Nanobody design against a DUF1249 domain-containing protein

A helical phenylalanine, offering its ring to the binder, was the most distinctive residue of this site on a DUF1249 domain-containing protein from a Gammaproteobacteria bacterium. All structures and binding effects described here were inferred by computation, not observed.

Target sequence: MQSNYQFKLLNFNHLMQLYETNYCMIIRLLREKSMNKKPTSIKFSNHTLHYEPVSESKYTSIFKLYYKYWNDSSCNGEYHIKPHLIFTLYKDAKILDVQSLSQHQKFEDSINNKIKINLSIFKWLKSIISKPYIFQ

Starting nanobody: QVQLVETGGGLVQAGGSLRLSCAASGNISSINAMGWFRQAPGKQRELVAAIASDGTTKYADSVKGRFTISRDNTKGSVYLQMNSLKPEDTAVYYCAARQLLSGGGYYIYWGRGTQVTVSS

Backbone model:
Amino acid sequence: MQSNYQFKLLNFNHLMQLYETNYCMIIRLLREKSMNKKPTSIKFSNHTLHYEPVSESKYTSIFKLYYKYWNDSSCNGEYHIKPHLIFTLYKDAKILDVQSLSQHQKFEDSINNKIKINLSIFKWLKSIISKPYIFQ
Amino acid sequence: QVQLVETGGGLVQAGGSLRLSCAASGNISSINAMGWFRQAPGKQRELVAAIASDGTTKYADSVKGRFTISRDNTKGSVYLQMNSLKPEDTAVYYCAARQLLSGGGYYIYWGRGTQVTVSS
């Protein structure tokens, strides 16, 4: 008999718990019905979160989630996005992973770096799903 | 429920190789990680290698560079290629699978284990 405590003490288990929790929160945010492979706006009282699909397959969805920031000095509607992240939803495994598109020190300590990023995403998703919103 | 069946254990000379296989069957939905643990007599069960559905791996320091874990992307199968085996690798090797539960939390399924014996 092997105790679940060994899995809980490993940094791999910590990462898996973040993946699983972030999966549950992204499903709550997107309500699955908005996953029709089209860009979607998620409107809050004073800001808008943008969902941008990148790739869709039978088992995997890849997408971006960000805010738009407009340049006040531009008449052409130029804008910037933040954050620069890519999300990978593994539908059958029920995990969500996130990677920074602007990270320069990737690949050497992938588990510890993944924990750091996914913990930040956990805090972010928790904050945004606690507020009322609608899809447009 | 999930059943795990290990194959590929046996007796091998030091410096030799073995390949362990583990197949999961039953309700395998929401299994998101699989791995191998080992237990030698009188010792605690320890992680050997684990792999998540996204391909992220972790190895025990004692096996890095010698063992390789891999998975079948569409099946509940995991493999452990063990090269440059040492007498210290002698143990019962257990397959494990991590399954996310519908109410939150997770459960760990264990195989019955397969004996690996490395003779000097």

Numbering runs sequentially along each chain, without an antibody scheme. The phenylalanine, target F12, lay against binder A33, A50, A52 and K58. Further along its helix were M16, Y19 and E20, and the neighboring stretch from Y90 to D97 met the binder's CDR1 and CDR2. Each variant carried three binder mutations and was compared with the parent, the best design up to that point.

1. The first variant combined A33V, K58E and L100R. A33 had packed against target F12 and M16, K58 had touched F12 and I111 and hydrogen-bonded to N11, and L100 had rested on E20. Predicted affinity decreased sharply, and no reliable pose emerged. Crowding by valine or the charge reversal may have disturbed the fit around F12.

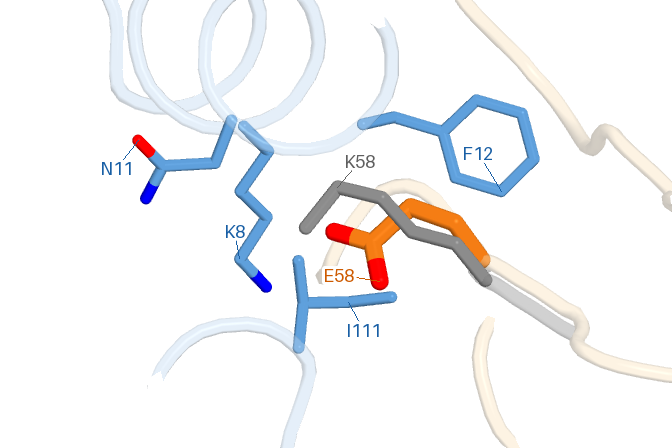
K58E near target N11, F12 and I111, with the old side chain gray, the new one orange and target residues blue. These views use one predicted model apiece and draw its polar contacts as dashes; the text goes by what most predictions agree on, which may be fewer bonds.

2. I31F, N32Y and Y106R came next. N32 had hydrogen-bonded to target E20 amid M16, A93 and I95, whereas I31 only grazed A93 and Y106 grazed K8, N13 and Q17. The variant came out far behind in the prediction, with its placement uncertain. Tyrosine was plausibly too large for the space N32 filled.

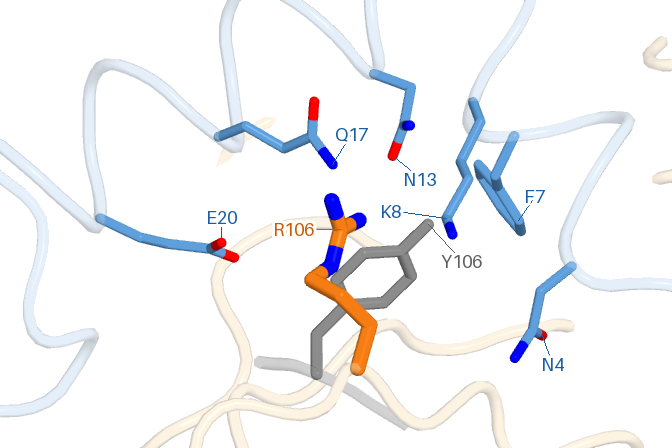
Y106R, laid onto the parent's pose, near target N13, Q17 and E20.

3. S29R and S30R altered CDR1, and D54T altered CDR2. S29 had brushed target D92, while S30 shared a backbone hydrogen bond with D92 and leaned on K94. D54 had hydrogen-bonded to Y19, touched Y90 and formed a salt bridge with K114, but sat near the like-charged D97. Predicted affinity increased, and this variant became the parent. The arginines kept the serines' contacts. T54 gave up the salt bridge, retained the Y19 and Y90 contacts, and packed against D97, while binder T56 traded its hydrogen bond to K114 for one to Y19. Relief of repulsion from D97 was a likely contributor, though the mutations were not tested separately.

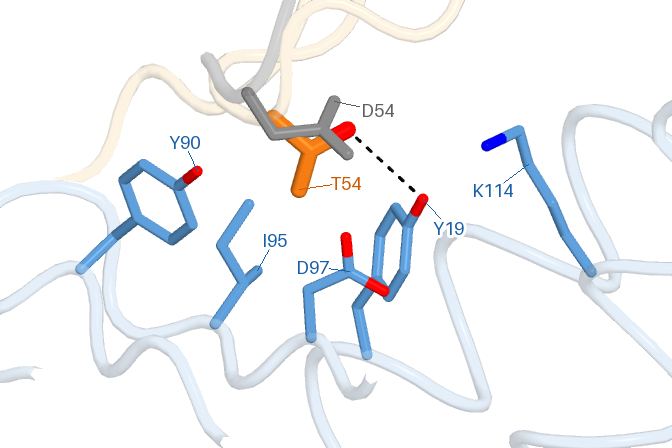
D54T among target Y19, Y90, D97 and K114.

4. In S53R, T54S and Y107R, the mutations replaced a serine skimming target Y90, A93 and I95, the threonine bonded to Y19, and a tyrosine resting on Q2. The set was predicted to destabilize the complex severely, leaving no dependable pose. Arginine may not have fitted at 53, and serine lacked the methyl group that probably helped T54 pack.

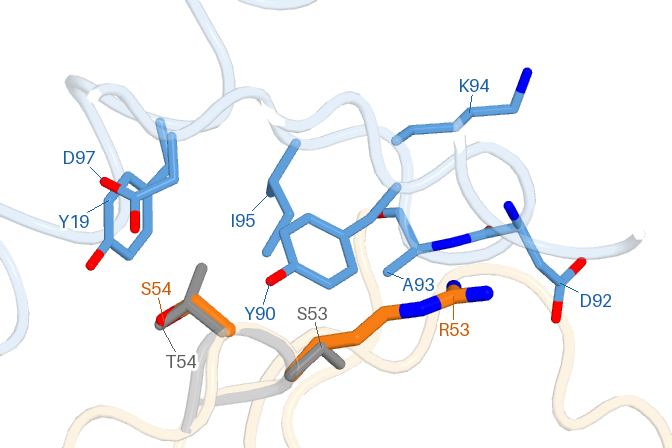
T54S and S53R, superimposed on the parent's pose, beside target Y19, Y90, I95 and D97.

5. This variant carried A52V, R98K and Y106K. A52 had lain against target F12 and M16, and Y106 had just reached N13. R98 had paired with E20, hydrogen-bonded to N13 and touched F7 and M16. It fell far behind in the prediction and could not be placed confidently. Valine may have crowded F12, and lysine, although positive, could not offer arginine's broad hydrogen-bonding surface.

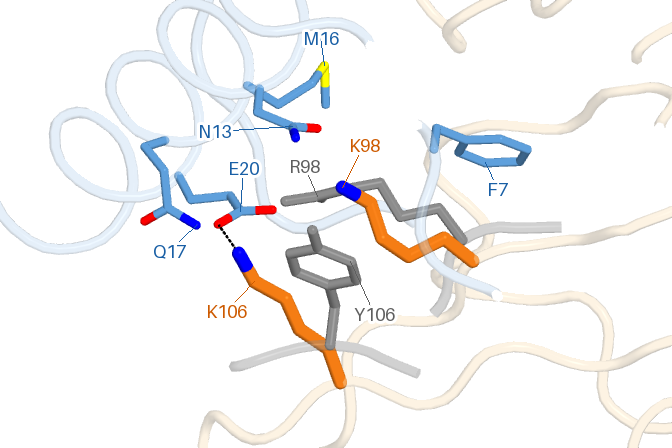
R98K and Y106K near target N13, M16 and E20.

6. T54S was paired with Y107K and I108R. T54 had contacted target Y19, Y90 and D97, with Y107 on Q2 and I108 on F7. These mutations were expected to hurt badly, and the binding mode was unresolved. Lost packing at 54 or a charge beside the nonpolar F7 could have been responsible.

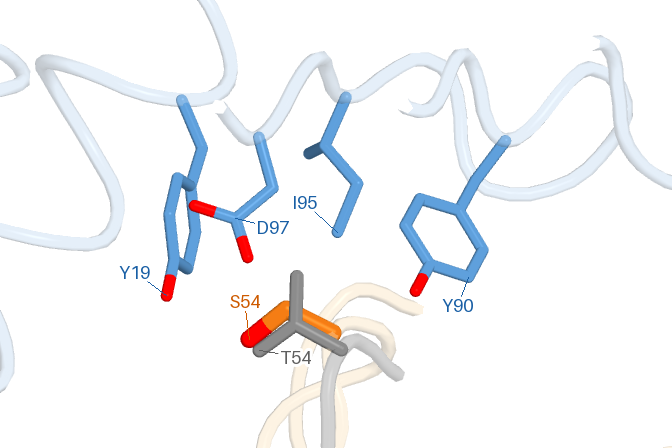
T54S, overlaid on the parent's pose, near target Y19, Y90 and D97.

7. R30Q, I31A and Y106Q changed one residue that met target D92 and K94, and two that lightly touched A93 and N13, respectively. Predicted affinity dropped steeply, with no trustworthy pose. The contacts did not explain this well, since glutamine could have kept the backbone hydrogen bond.

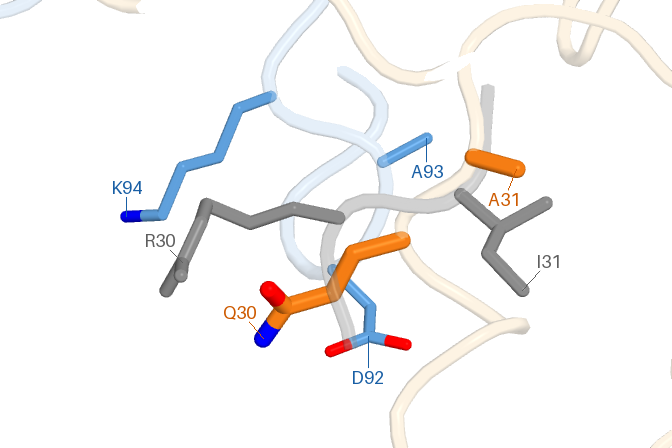
R30Q and I31A, placed on the parent's pose, beside target D92, A93 and K94.

8. The next mutations were K58H, R98G and Y107I. K58 had stretched across target L9, F12 and I111, R98 had bridged to E20, and Y107 had touched Q2. The prediction put this variant far behind and gave it no settled orientation. Glycine removed the side chain that paired with E20, a probable cost, and histidine lacked lysine's reach.

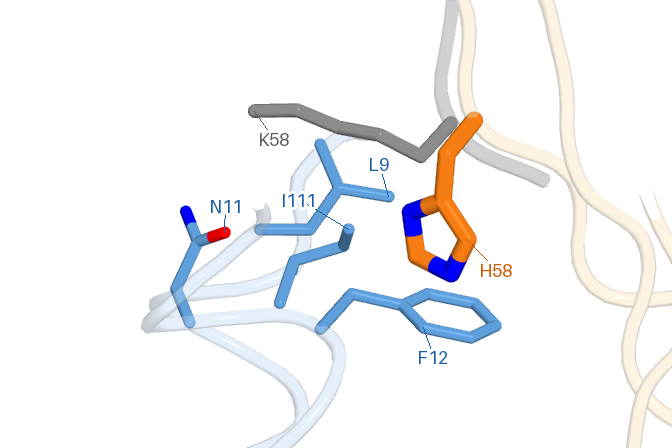
K58H, laid onto the parent's pose, near target L9, F12 and I111.

9. R29Y, A33Y and A96V were tried together. A33 had sat against target F12 and M16, while R29 and A96 made only glancing contact with D92 and F7, respectively. The complex was predicted to be greatly destabilized, and its geometry was uncertain. As in variant 1, enlarging A33 may have left too little room for F12.

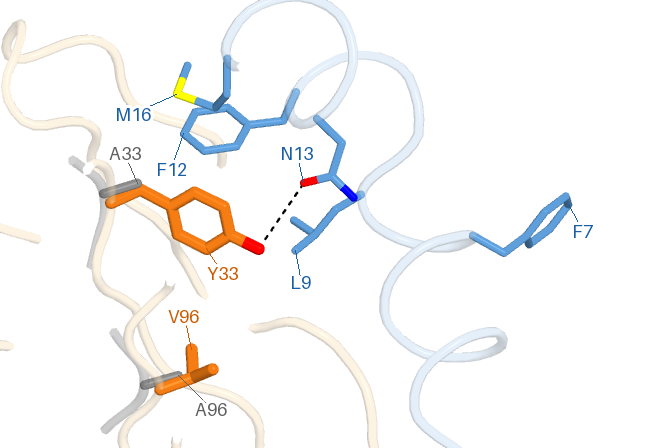
A33Y and A96V near target F7, F12 and M16.

10. T54D restored the original aspartate, alongside R98Q and Y107V. The parent's residues had bonded to target Y19, paired with E20 and rested on Q2, respectively. A large decrease in predicted affinity followed, without a credible pose. Glutamine could not form the E20 salt bridge, and aspartate presumably faced D97 again.

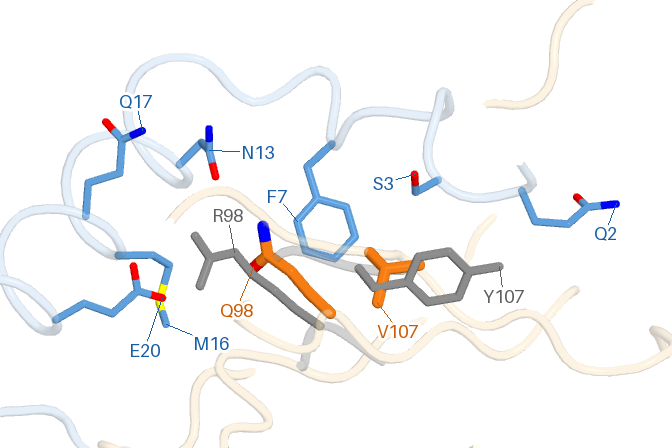
R98Q and Y107V, superimposed on the parent's pose, near target Q2, N13, M16 and E20.

11. N32D, T56N and L100Q involved two neighbors of target E20, the hydrogen-bonding N32 and the packing L100, plus T56, which bonded to Y19 and touched L15 and K114. The combination was expected to hurt greatly, and no clear pose was found. Aspartate probably replaced a hydrogen-bond donor with a charge that repelled E20.

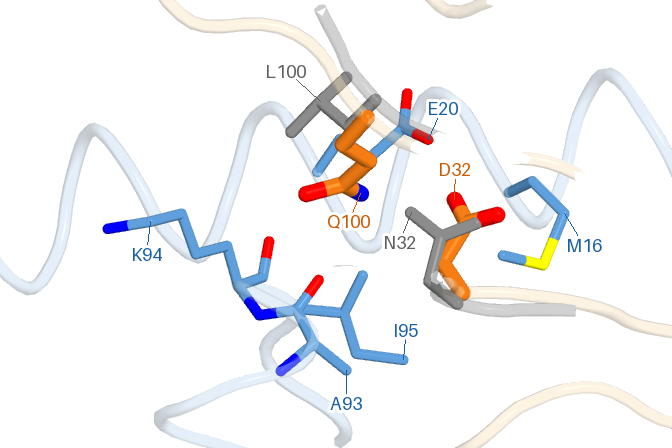
N32D and L100Q, overlaid on the parent's pose, around target M16, E20 and I95.

12. N32Y returned with S53E and R98E. N32 and R98 had both engaged target M16 and E20, and S53 had skirted Y90, A93 and I95. This variant also came out far behind in the prediction, lacking a reliable placement. Reversing the charge at 98 likely turned attraction to E20 into repulsion, perhaps compounded by crowding at 32.

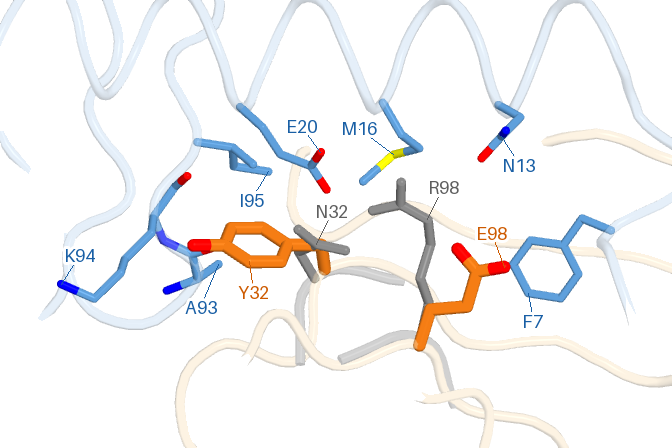
R98E and N32Y, placed on the parent's pose, around target M16, E20 and I95.

13. I28E, I51R and Y106R replaced residues with only marginal contacts, to target D92, F12 and N13, respectively. The variant was predicted to stabilize the complex and became the new parent. R106 formed a salt bridge with E20, whereas E28 had no persistent target contact and R51 still only grazed F12. Binder F37, R98 and I108 lost their packing on target F7. The added bridge was the likeliest source of the gain, although it was not isolated. Y106R had also appeared in variant 2, where its companions may have masked any benefit.

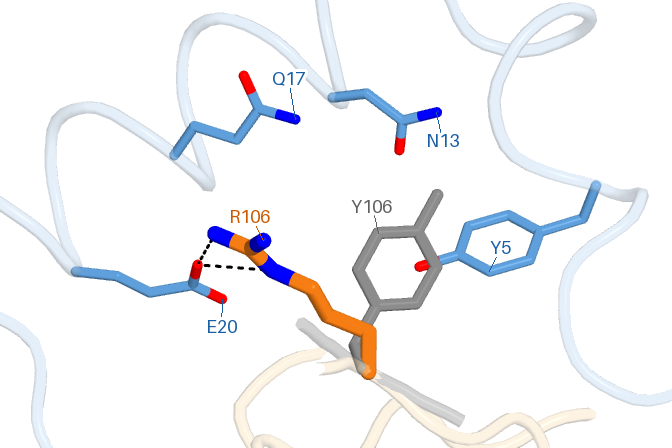
Y106R near target N13, Q17 and E20.

14. T54Y, K58V and R106Y were made on the new parent. T54 had contacted target Y19, Y90 and D97, K58 had covered L9, F12 and I111 while bonding to N11, and R106 had paired with E20. Predicted affinity fell heavily, and the pose became doubtful. Losing the bridge, shortening 58 and forcing a ring in at 54 were all plausible causes.

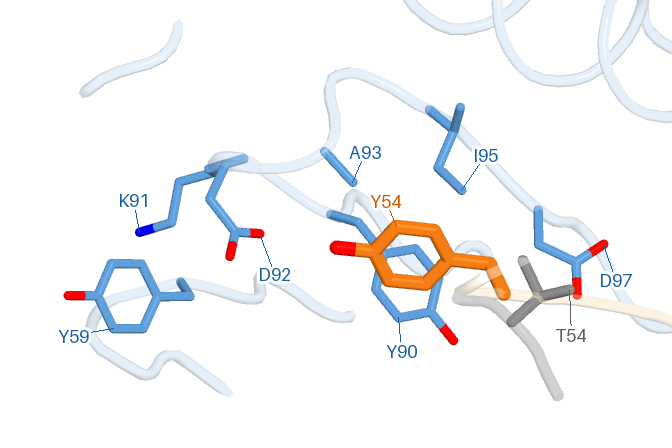
T54Y, laid onto the parent's pose, near target Y90, I95 and D97.

15. T54D, L100R and Y107V changed the threonine beside target Y19 and D97, the leucine on E20, and a tyrosine now without lasting target contact. The variant came out far behind in the prediction. D54 kept the Y19 hydrogen bond and regained the K114 salt bridge, but again approached D97, and binder T56 lost its contact with L15. R100 added a bridge to E20, while V107 made no steady contact. The new salt bridges were therefore not enough, possibly because repulsion from D97 and poorer packing outweighed them.

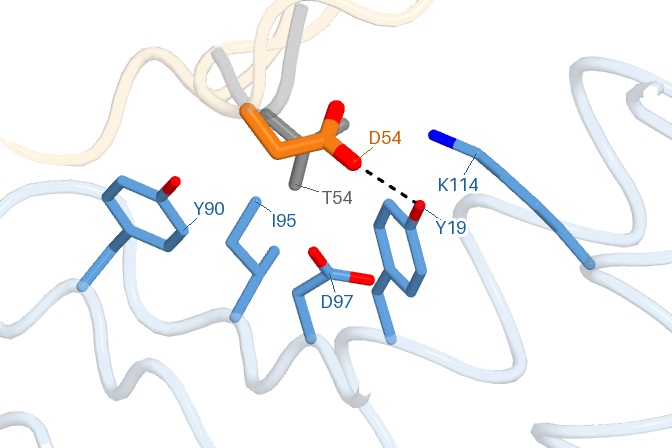
T54D among target Y19, Y90, D97 and K114.

16. Another variant joined R51K, R106E and Y107V. R106 had bridged to target E20, R51 had brushed F12, and Y107 had no stable partner. The mutations were predicted to destabilize the complex strongly, and no convincing pose resulted. A glutamate facing E20 was the most natural explanation.

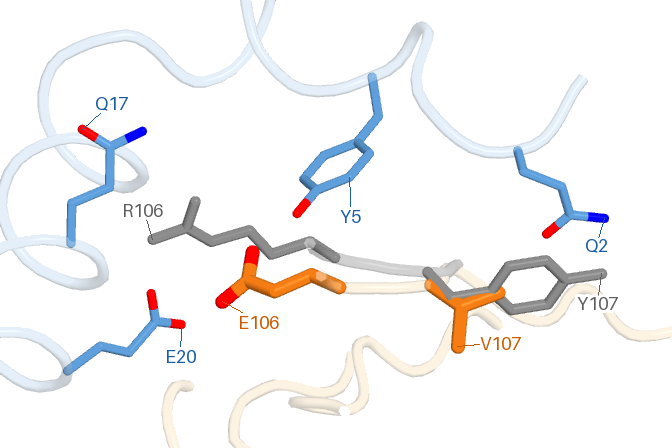
R106E and Y107V, superimposed on the parent's pose, near target Y5, Q17 and E20.

17. N32D, T54F and I108N replaced the hydrogen-bond partners of target E20 and Y19, and an isoleucine that now skimmed Q2 and Y5. They were expected to hurt substantially, with the binding mode left uncertain. Aspartate probably repelled E20, while phenylalanine added bulk and had no hydroxyl for Y19.

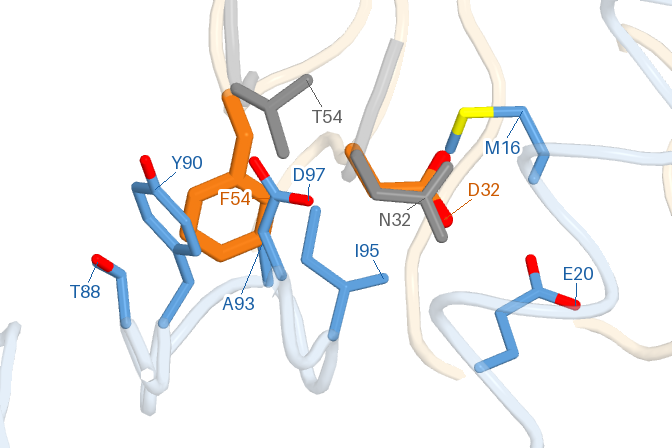
T54F and N32D, overlaid on the parent's pose, near target E20, Y90, I95 and D97.

18. R29Y, R30D and R51K changed three arginines. R29 had lain near the like-charged target K94, R30 had packed on K94 and shared a backbone hydrogen bond with D92, and R51 had grazed F12. Predicted affinity decreased markedly, and the variant could not be placed reliably. Aspartate at 30 may have been unfavorable beside D92, though the contacts left the cause open.

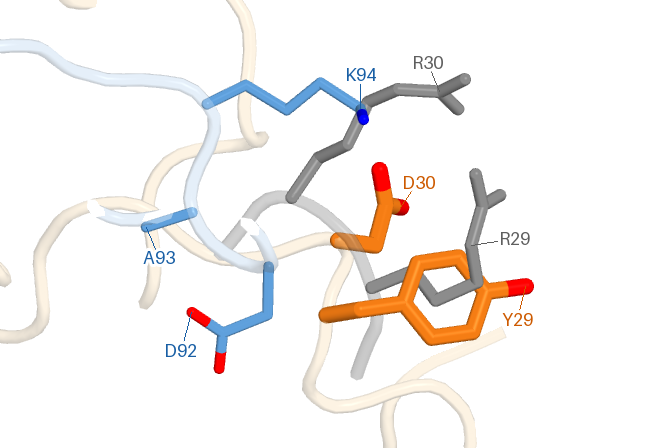
R30D and R29Y, placed on the parent's pose, beside target D92, A93 and K94.

The best design was variant 13, which carried I28E, S29R, S30R, I51R, D54T and Y106R. It came out far ahead of the starting nanobody in the prediction, with a confidently modelled interface.

Final nanobody: QVQLVETGGGLVQAGGSLRLSCAASGNERRINAMGWFRQAPGKQRELVAARASTGTTKYADSVKGRFTISRDNTKGSVYLQMNSLKPEDTAVYYCAARQLLSGGGRYIYWGRGTQVTVSS

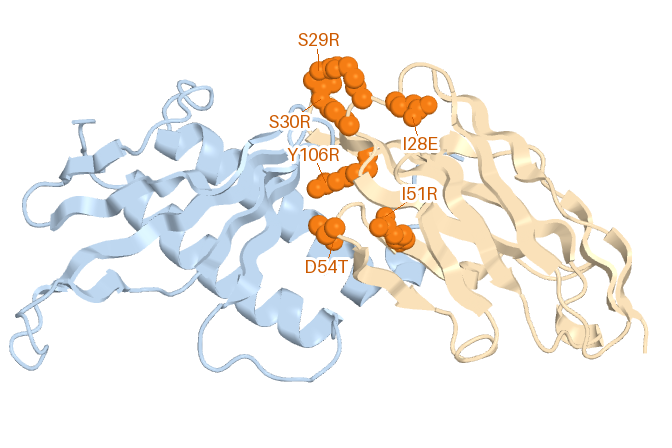
The final complex, with the target pale blue, the binder pale orange and side chains that differ from the start as orange spheres.

The predictions favored small side chains against target F12 and M16, namely alanines at binder positions 33, 50 and 52, with the long K58 reaching L9, N11 and I111. Around target E20 they favored hydrogen-bond donors and positive charge, supplied by N32, R98 and R106, with L100 packing alongside. Target Y19 was best served by compact, neutral threonines at 54 and 56, and binder R30 held the target loop through its backbone bond to D92.

The predictions disfavored variants with added bulk at binder positions 32, 33, 52 or 54, acidic residues facing target E20 or D97, or any tested replacement of binder R98. Because mutations always came in threes, these preferences remained inferences about individual positions. Together they pointed to a binder that fitted closely around F12, offered arginines to E20 and kept a neutral threonine beside D97.